Fitting a nanobody to a charged helical surface of dihydroneopterin aldolase

A surface that mixes acidic, basic and nonpolar side chains poses an awkward chemical problem. A binder has to cover the nonpolar groups without stranding the charges beside them, and a charge that attracts one neighbor may repel the next. Our target, bacterial 7,8-dihydroneopterin aldolase, an enzyme of folate synthesis, presents such a surface on its helices and adjoining loops. Every structure and every effect on binding described here comes from a prediction model, so treat them as plausible estimates rather than measurements.

The target sequence is: MGVIRIHNMSFFGYHGVSQAEKEIGKRYTVDIELAYDTRKASVSDDLRDTINYEDVYRAVGELVTRNTFHLTETLAERIAQAVFETFEPVGLRVKVRKNNPPFPGNLDYIEIETTRGEI

The starting binder, a nanobody of 123 residues, is: QVQLQESGGGLVQAGGSLRLSCAASGRDANPIIMGWFRQAPGKEREFVTAIFSNRGRTNYADSVKGRFTISRDNAKNTAYLQMNSLKPEDTAVYYCAGVYPGPGLSEEEARYWGQGTQVTVSS

Folding the sequences together gives this model.
Amino acid sequence: MGVIRIHNMSFFGYHGVSQAEKEIGKRYTVDIELAYDTRKASVSDDLRDTINYEDVYRAVGELVTRNTFHLTETLAERIAQAVFETFEPVGLRVKVRKNNPPFPGNLDYIEIETTRGEI
Amino acid sequence: QVQLQESGGGLVQAGGSLRLSCAASGRDANPIIMGWFRQAPGKEREFVTAIFSNRGRTNYADSVKGRFTISRDNAKNTAYLQMNSLKPEDTAVYYCAGVYPGPGLSEEEARYWGQGTQVTVSS
């Protein structure tokens, strides 16, 4: 059993409840961890037998850029659902960071983590 | 840009078979999901089948399960649809599509479309 980790995938999205968030948008960063059985791919040395991380990147990008959700939790759950169903890993961890949250606080981002399967 | 070209359509008698091909070309010609949709006269376009780049996973509409088989040759960036035991109800324009993950395998997730190929099944 092995894990592939994809760190800091950055996309521009229009999520949130305020008019400013919906019109101006924000940079979102996403981490994904996928647990899967690496033994078949290691024998064949064939991309068709592994989870292609470029495909995961493109899938996450589509979900962040082509949807508009009110809550960061909704975005995180939808990414987790789509990636888990599409790539069928044994386990999945998704972290979504909303940078520069819309309030006058001193923090860099909020982060939502959700998981599927065994990780 | 990915461009999709279908081929293999035609006229066939009920109970017969046809094999459709969908060749993908252009920059980044490796859609995560390649699928087939069809549109009968006067009806909305409906999902038929899809094949995932991930380990060859497939999905079929209930109406075609056991009769249609989708396959994919990644070296040629081509998907194939083997249609057996054809019925007059299968008459439609068949469209190849490149689909991205989302809520379901619907037209809204399709990003790239072919021009369509006519399949006609006579009694």

Positions are numbered sequentially along each chain, not by an antibody scheme. The binder reaches the target with its three variable loops, CDR1, CDR2 and CDR3. Each trial makes replacements in the best design so far and is compared with it.

Trial 1 changes Y to I at position 100 and G to E at position 102, both in CDR3. Y100 rests against target E62, while G102 has no steady partner. The pair is predicted to be harmful, and the model finds no reliable placement for the binder. Losing the ring or adding an acid could each be responsible, and we keep neither.

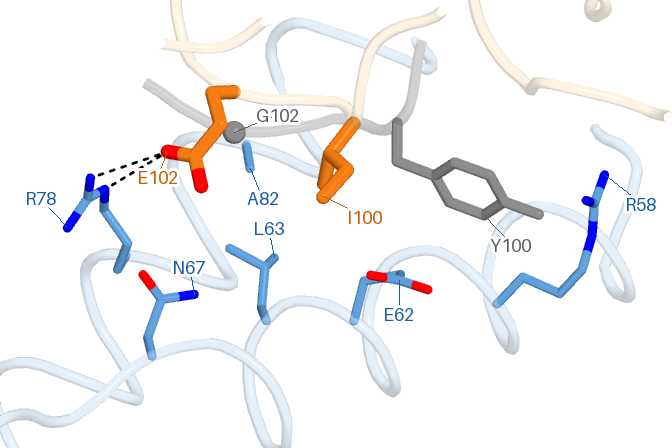
Positions 100 (Y to I) and 102 (G to E) near target E62, L63 and A82, with old side chains gray, new ones orange and target residues blue. These views use one predicted model apiece and draw its polar contacts as dashes; only those that persist from model to model count as bonds in the text.

Trial 2 changes N to E at position 54 in CDR2. N54 lies against target F87 and hydrogen bonds to its backbone. The variant is predicted to bind worse, with no dependable pose. Glutamate lacks the amide's hydrogen bond donor and brings a negative charge toward target E88, which may explain why.

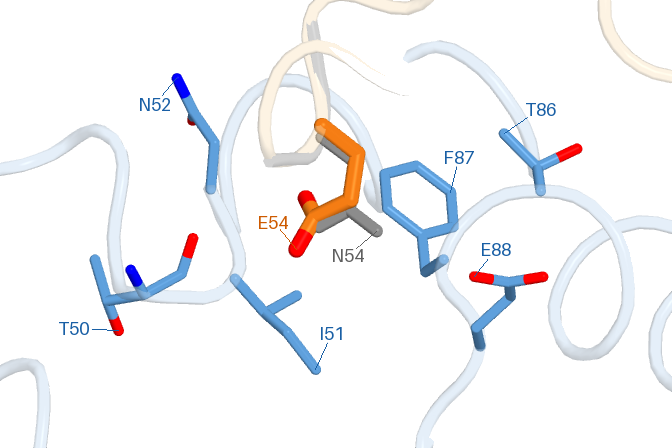
N to E at position 54, with target N52, F87 and E88.

Trial 3 changes R to K at position 57. This CDR2 arginine hydrogen bonds to the backbone of target E85 and lies along E88, forming a salt bridge with it. The replacement is predicted to be neutral and is not adopted. Lysine reproduces all these contacts, suggesting that either long, positive side chain can serve.

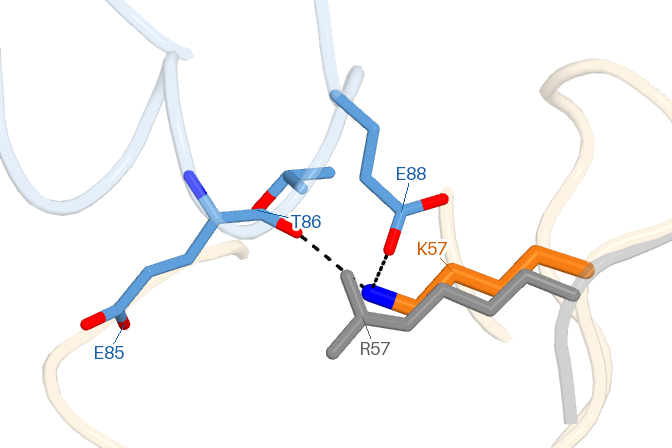
R to K at position 57, with target E85, T86 and E88.

Trial 4 changes R to G at position 55, also in CDR2. R55 touches target D49 and hydrogen bonds to the backbone of F87 and E88. This is predicted to be deleterious, and the binder no longer docks convincingly. Glycine presumably cannot reach those partners, and may also loosen the loop.

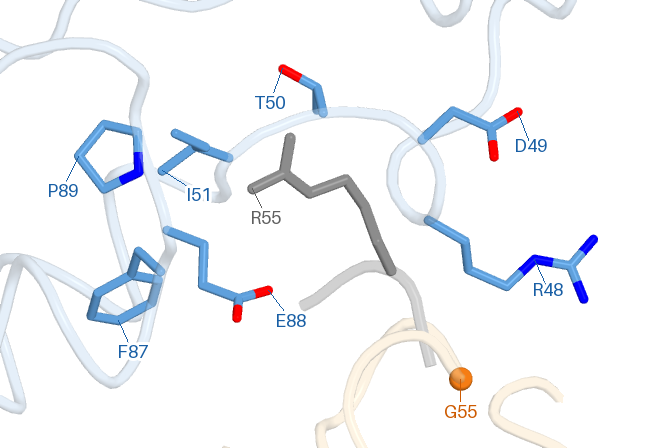
R to G at position 55, overlaid on the earlier pose, with target D49, F87 and E88.

Trial 5 changes P to Y at position 101, where the CDR3 proline sits against target A59 and T86. The variant is predicted to bind better and becomes the best design so far. Y101 reaches target E62, L63 and A82, and the backbone of binder G102 gains a hydrogen bond to T86. The ring probably covers a nonpolar patch that proline cannot span, outweighing the hydrogen bonds lost by binder N30 and N54.

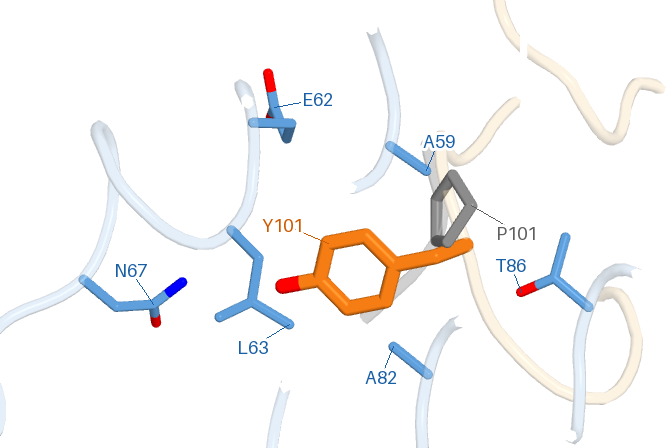
P to Y at position 101, with target A59, E62, L63, A82 and T86.

Trial 6 changes P to T at position 103, a CDR3 residue resting on target E85. The change is predicted to be harmless but brings no clear gain, so proline stays. Threonine touches the same glutamate. Elsewhere, binder Y112 gains contacts while I32 and R55 lose some, perhaps an even trade.

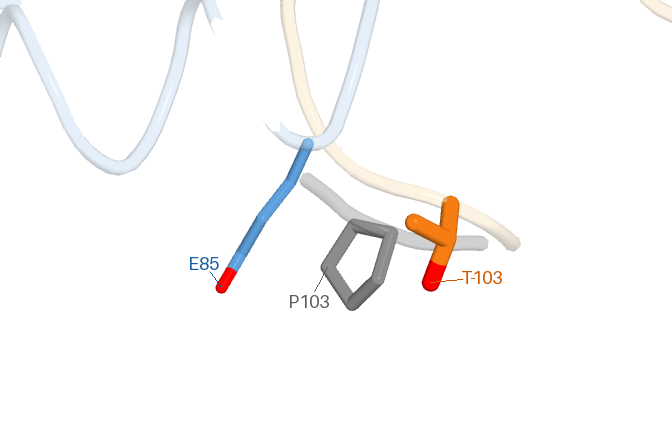
P to T at position 103, beside target E85.

Trial 7 makes three CDR3 replacements: V to G at position 99, L to K at position 105 and R to K at position 111. V99 and L105 have no steady partners, while R111 lies against the like-charged target R66. Together they are predicted to be beneficial, and all are carried forward. K111 still touches R66 but also forms a salt bridge with target E62, and the backbones of binder N30 and A110 gain hydrogen bonds to R58 and R66, respectively. Better charge pairing is one possibility. Yet G99 and K105, though still without partners, could reshape the loop, so no single replacement earns the credit.

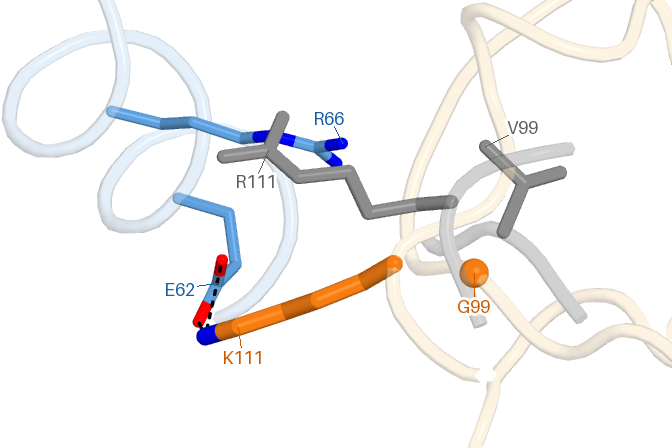
R to K at position 111 and V to G at position 99, with target E62 and R66.

Trial 8 changes R to W at position 57 and E to W at position 108. R57 now bonds to the backbone of target E85 and T86 and pairs with E88, while E108 in CDR3 only grazes target R66. This design is predicted to bind far worse and has no credible pose. Losing the positive charge that both arginine and lysine supply at position 57 is a likely cause, though the second tryptophan may contribute.

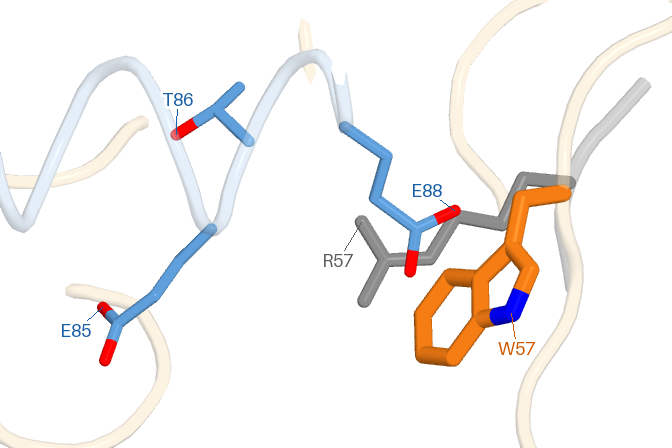
R to W at position 57, overlaid on the earlier pose, with target E85, T86 and E88.

Trial 9 changes I to Q at position 32 in CDR1 and Y to W at position 101. I32 touches target D55 and A59. Y101 contacts A59, E62, L63 and A82 and hydrogen bonds to N67. The combination is predicted to be strongly deleterious, leaving the binder's placement uncertain. Tryptophan may be too bulky for the patch, or glutamine too polar beside A59; the trial cannot separate the two.

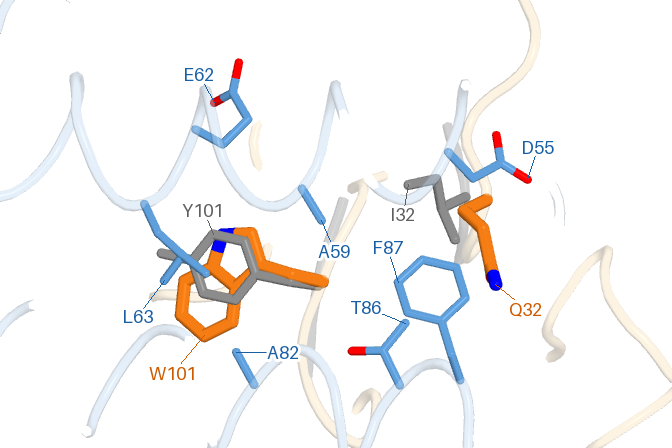
I to Q at position 32 and Y to W at position 101, with target D55, A59, L63 and A82.

Trial 10 changes S to R at position 53 in CDR2 and P to T at position 103. S53 hydrogen bonds to target D55, and P103 rests on E85. The pair is predicted to be helpful and gives a new best design so far. R53 forms a salt bridge with D55, while T103 stays on E85. Since threonine alone made little difference in an earlier design, the salt bridge is the likelier source of the gain. It comes despite lost CDR1 contacts and two like-charge approaches, binder E109 to target E85 and binder K111 to target R58.

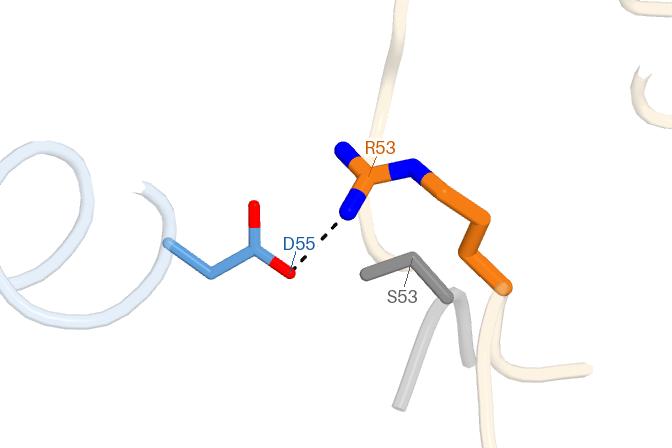
S to R at position 53, beside target D55.

Trial 11 changes P to L at position 31, a CDR1 residue with no steady target contact. Predicted binding is about the same, and we retain proline. Leucine finds no partner either. Binder D28 gains a salt bridge with target R58, but without evident benefit.

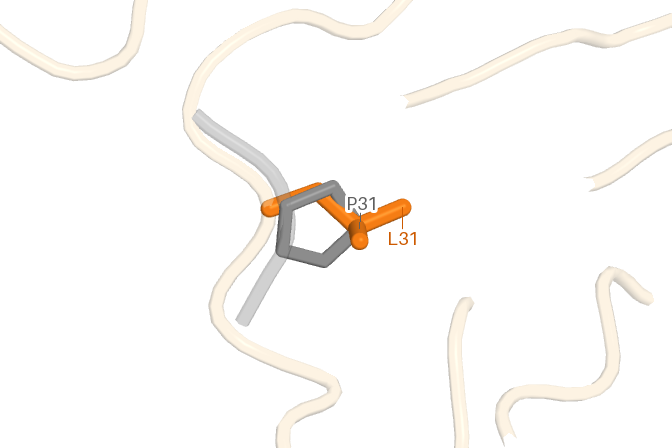
P to L at position 31, with no target residue close enough to draw.

Trial 12 combines P to L at position 31 with S to D at position 106 in CDR3. Neither old residue has a steady partner. The result is predicted to be neutral, and neither replacement is kept. Binder D28 again pairs with target R58, but both new side chains stay off the target, which probably explains the indifference.

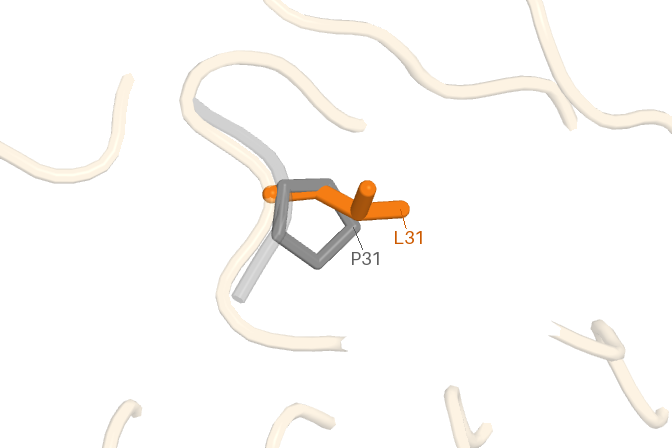
P to L at position 31, with no target residue within drawing range.

Trial 13 changes Y to F at position 100 and Y to I at position 101. Y100 lies across target R58 and E62 and hydrogen bonds to R58, while Y101 covers A59, E62, L63 and A82. The variant is predicted to bind much worse. F100 has no steady contact, and I101 keeps the other partners but loses A82. The shorter isoleucine may seat the loop poorly, drawing its neighbor away too.

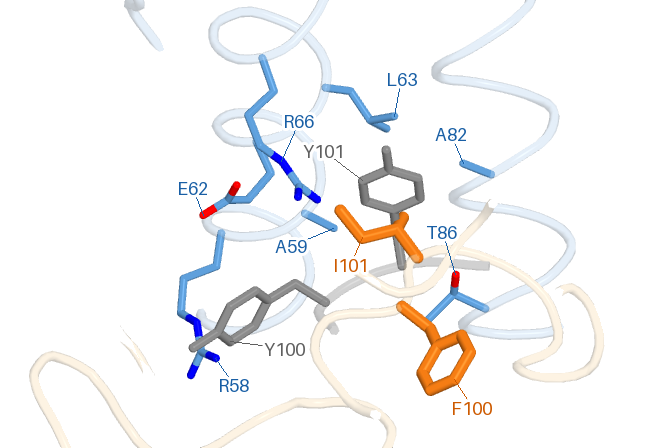
Y to F at position 100 and Y to I at position 101, with target R58, E62, L63 and A82.

Trial 14 changes N to A at position 54, Y to R at position 100 and T to V at position 103. N54 by now only brushes target R48, N52 and D55; Y100 contacts R58 and E62, and T103 touches E85. The set is predicted to be harmful. A54 has no steady partner, V103 stays on E85, and binder R55 loses its bond to target F87. R100 forms a salt bridge with E62 but also approaches R58, so repulsion and the missing ring may cost more than the bridge returns.

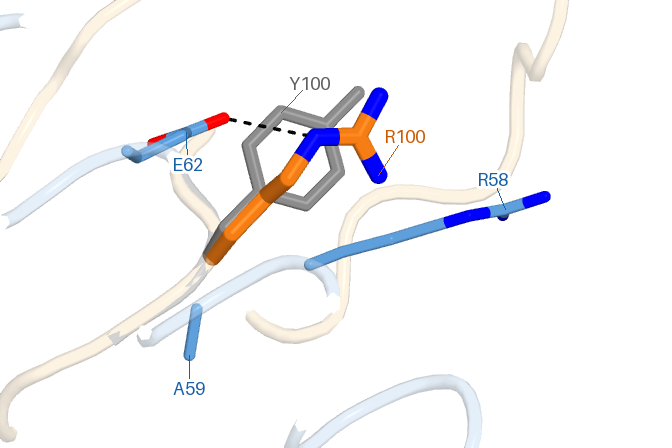
Y to R at position 100, with target R58, A59 and E62.

Trial 15 changes Y to F at position 100 and K to A at position 111. Y100 contacts target R58 and E62. K111 pairs with E62 and touches R66, with R58 nearby. The pair is predicted to be harmless, though not an improvement, and is set aside. F100 still lies on R58 and E62 without the hydrogen bond, while A111 only skims R66. The hydroxyl thus seems dispensable, pointing to I101 as the main problem in trial 13. Losing the lysine's salt bridge may be offset by relief from its positive neighbors.

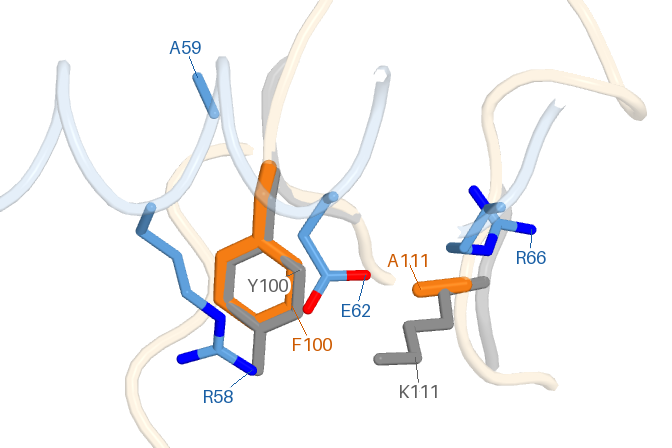
Y to F at position 100 and K to A at position 111, with target R58, E62 and R66.

Trial 16 changes R to V at position 55, Y to L at position 100 and K to N at position 111. R55 bonds to the backbone of target F87, Y100 spans R58 and E62, and K111 contacts E62 and R66. This variant is predicted to bind worse. V55 merely grazes target R48, L100 keeps only E62, and N111 hydrogen bonds to E62. Given the tolerance of alanine at position 111, the lost arginine and ring are the likelier causes.

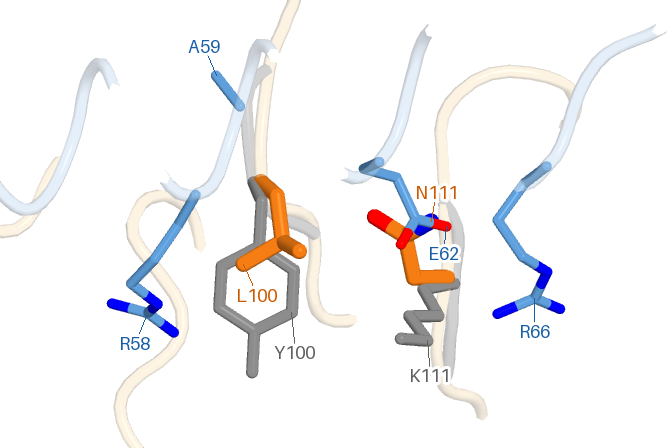
Y to L at position 100 and K to N at position 111, with target R58, E62 and R66.

Trial 17 changes G to F at position 102, whose backbone hydrogen bonds to target T86. The replacement is predicted to be deleterious. That bond survives, but binder T103 shifts from target E85 to Q81, and binder R55 loses its bond to F87. Adding a side chain probably displaces the loop, which would also fit the result with glutamate in trial 1.

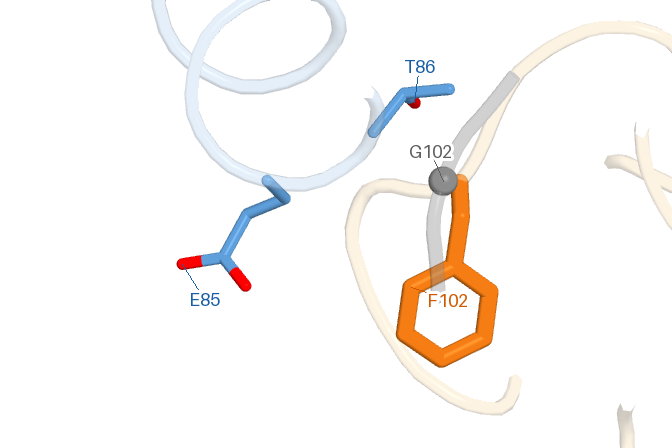
G to F at position 102, with target E85 and T86.

The best design overall is the one from trial 10. Relative to the start it carries R53, G99, Y101, T103, K105 and K111, and it is predicted to bind far better, with moderate confidence in the modelled interface.

Its sequence is: QVQLQESGGGLVQAGGSLRLSCAASGRDANPIIMGWFRQAPGKEREFVTAIFRNRGRTNYADSVKGRFTISRDNAKNTAYLQMNSLKPEDTAVYYCAGGYYGTGKSEEEAKYWGQGTQVTVSS

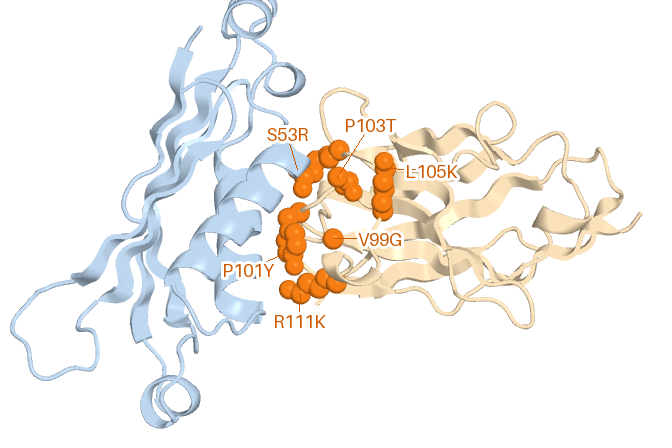
The whole final complex, with the target pale blue, the binder pale orange and side chains that differ from the start as orange spheres.

What does this target want from a binder? In CDR3, the predictions favor tyrosine at position 101 over the target's A59, L63 and A82, an aromatic ring at position 100 across R58 and E62, and glycine at position 102 beside T86. In CDR2, they favor arginine at position 53 for target D55, arginine at position 55 reaching the backbone of F87, and arginine or lysine at position 57 for E88. Binder I32 and F52 add contacts with target D55 and T86, though neither is tested alone. Positions 31, 103, 106 and 111 appear more forgiving.

The predictions argue against glutamate at position 54, removing the side chain at position 55 and adding bulk at position 102. Less directly, because these replacements come in groups, they disfavor nonaromatic residues at position 100, isoleucine or tryptophan at position 101, and tryptophan at position 57. Overall, they favor rings on the mixed helical surface, and positive charges where the target's acids can be reached without crowding its arginines.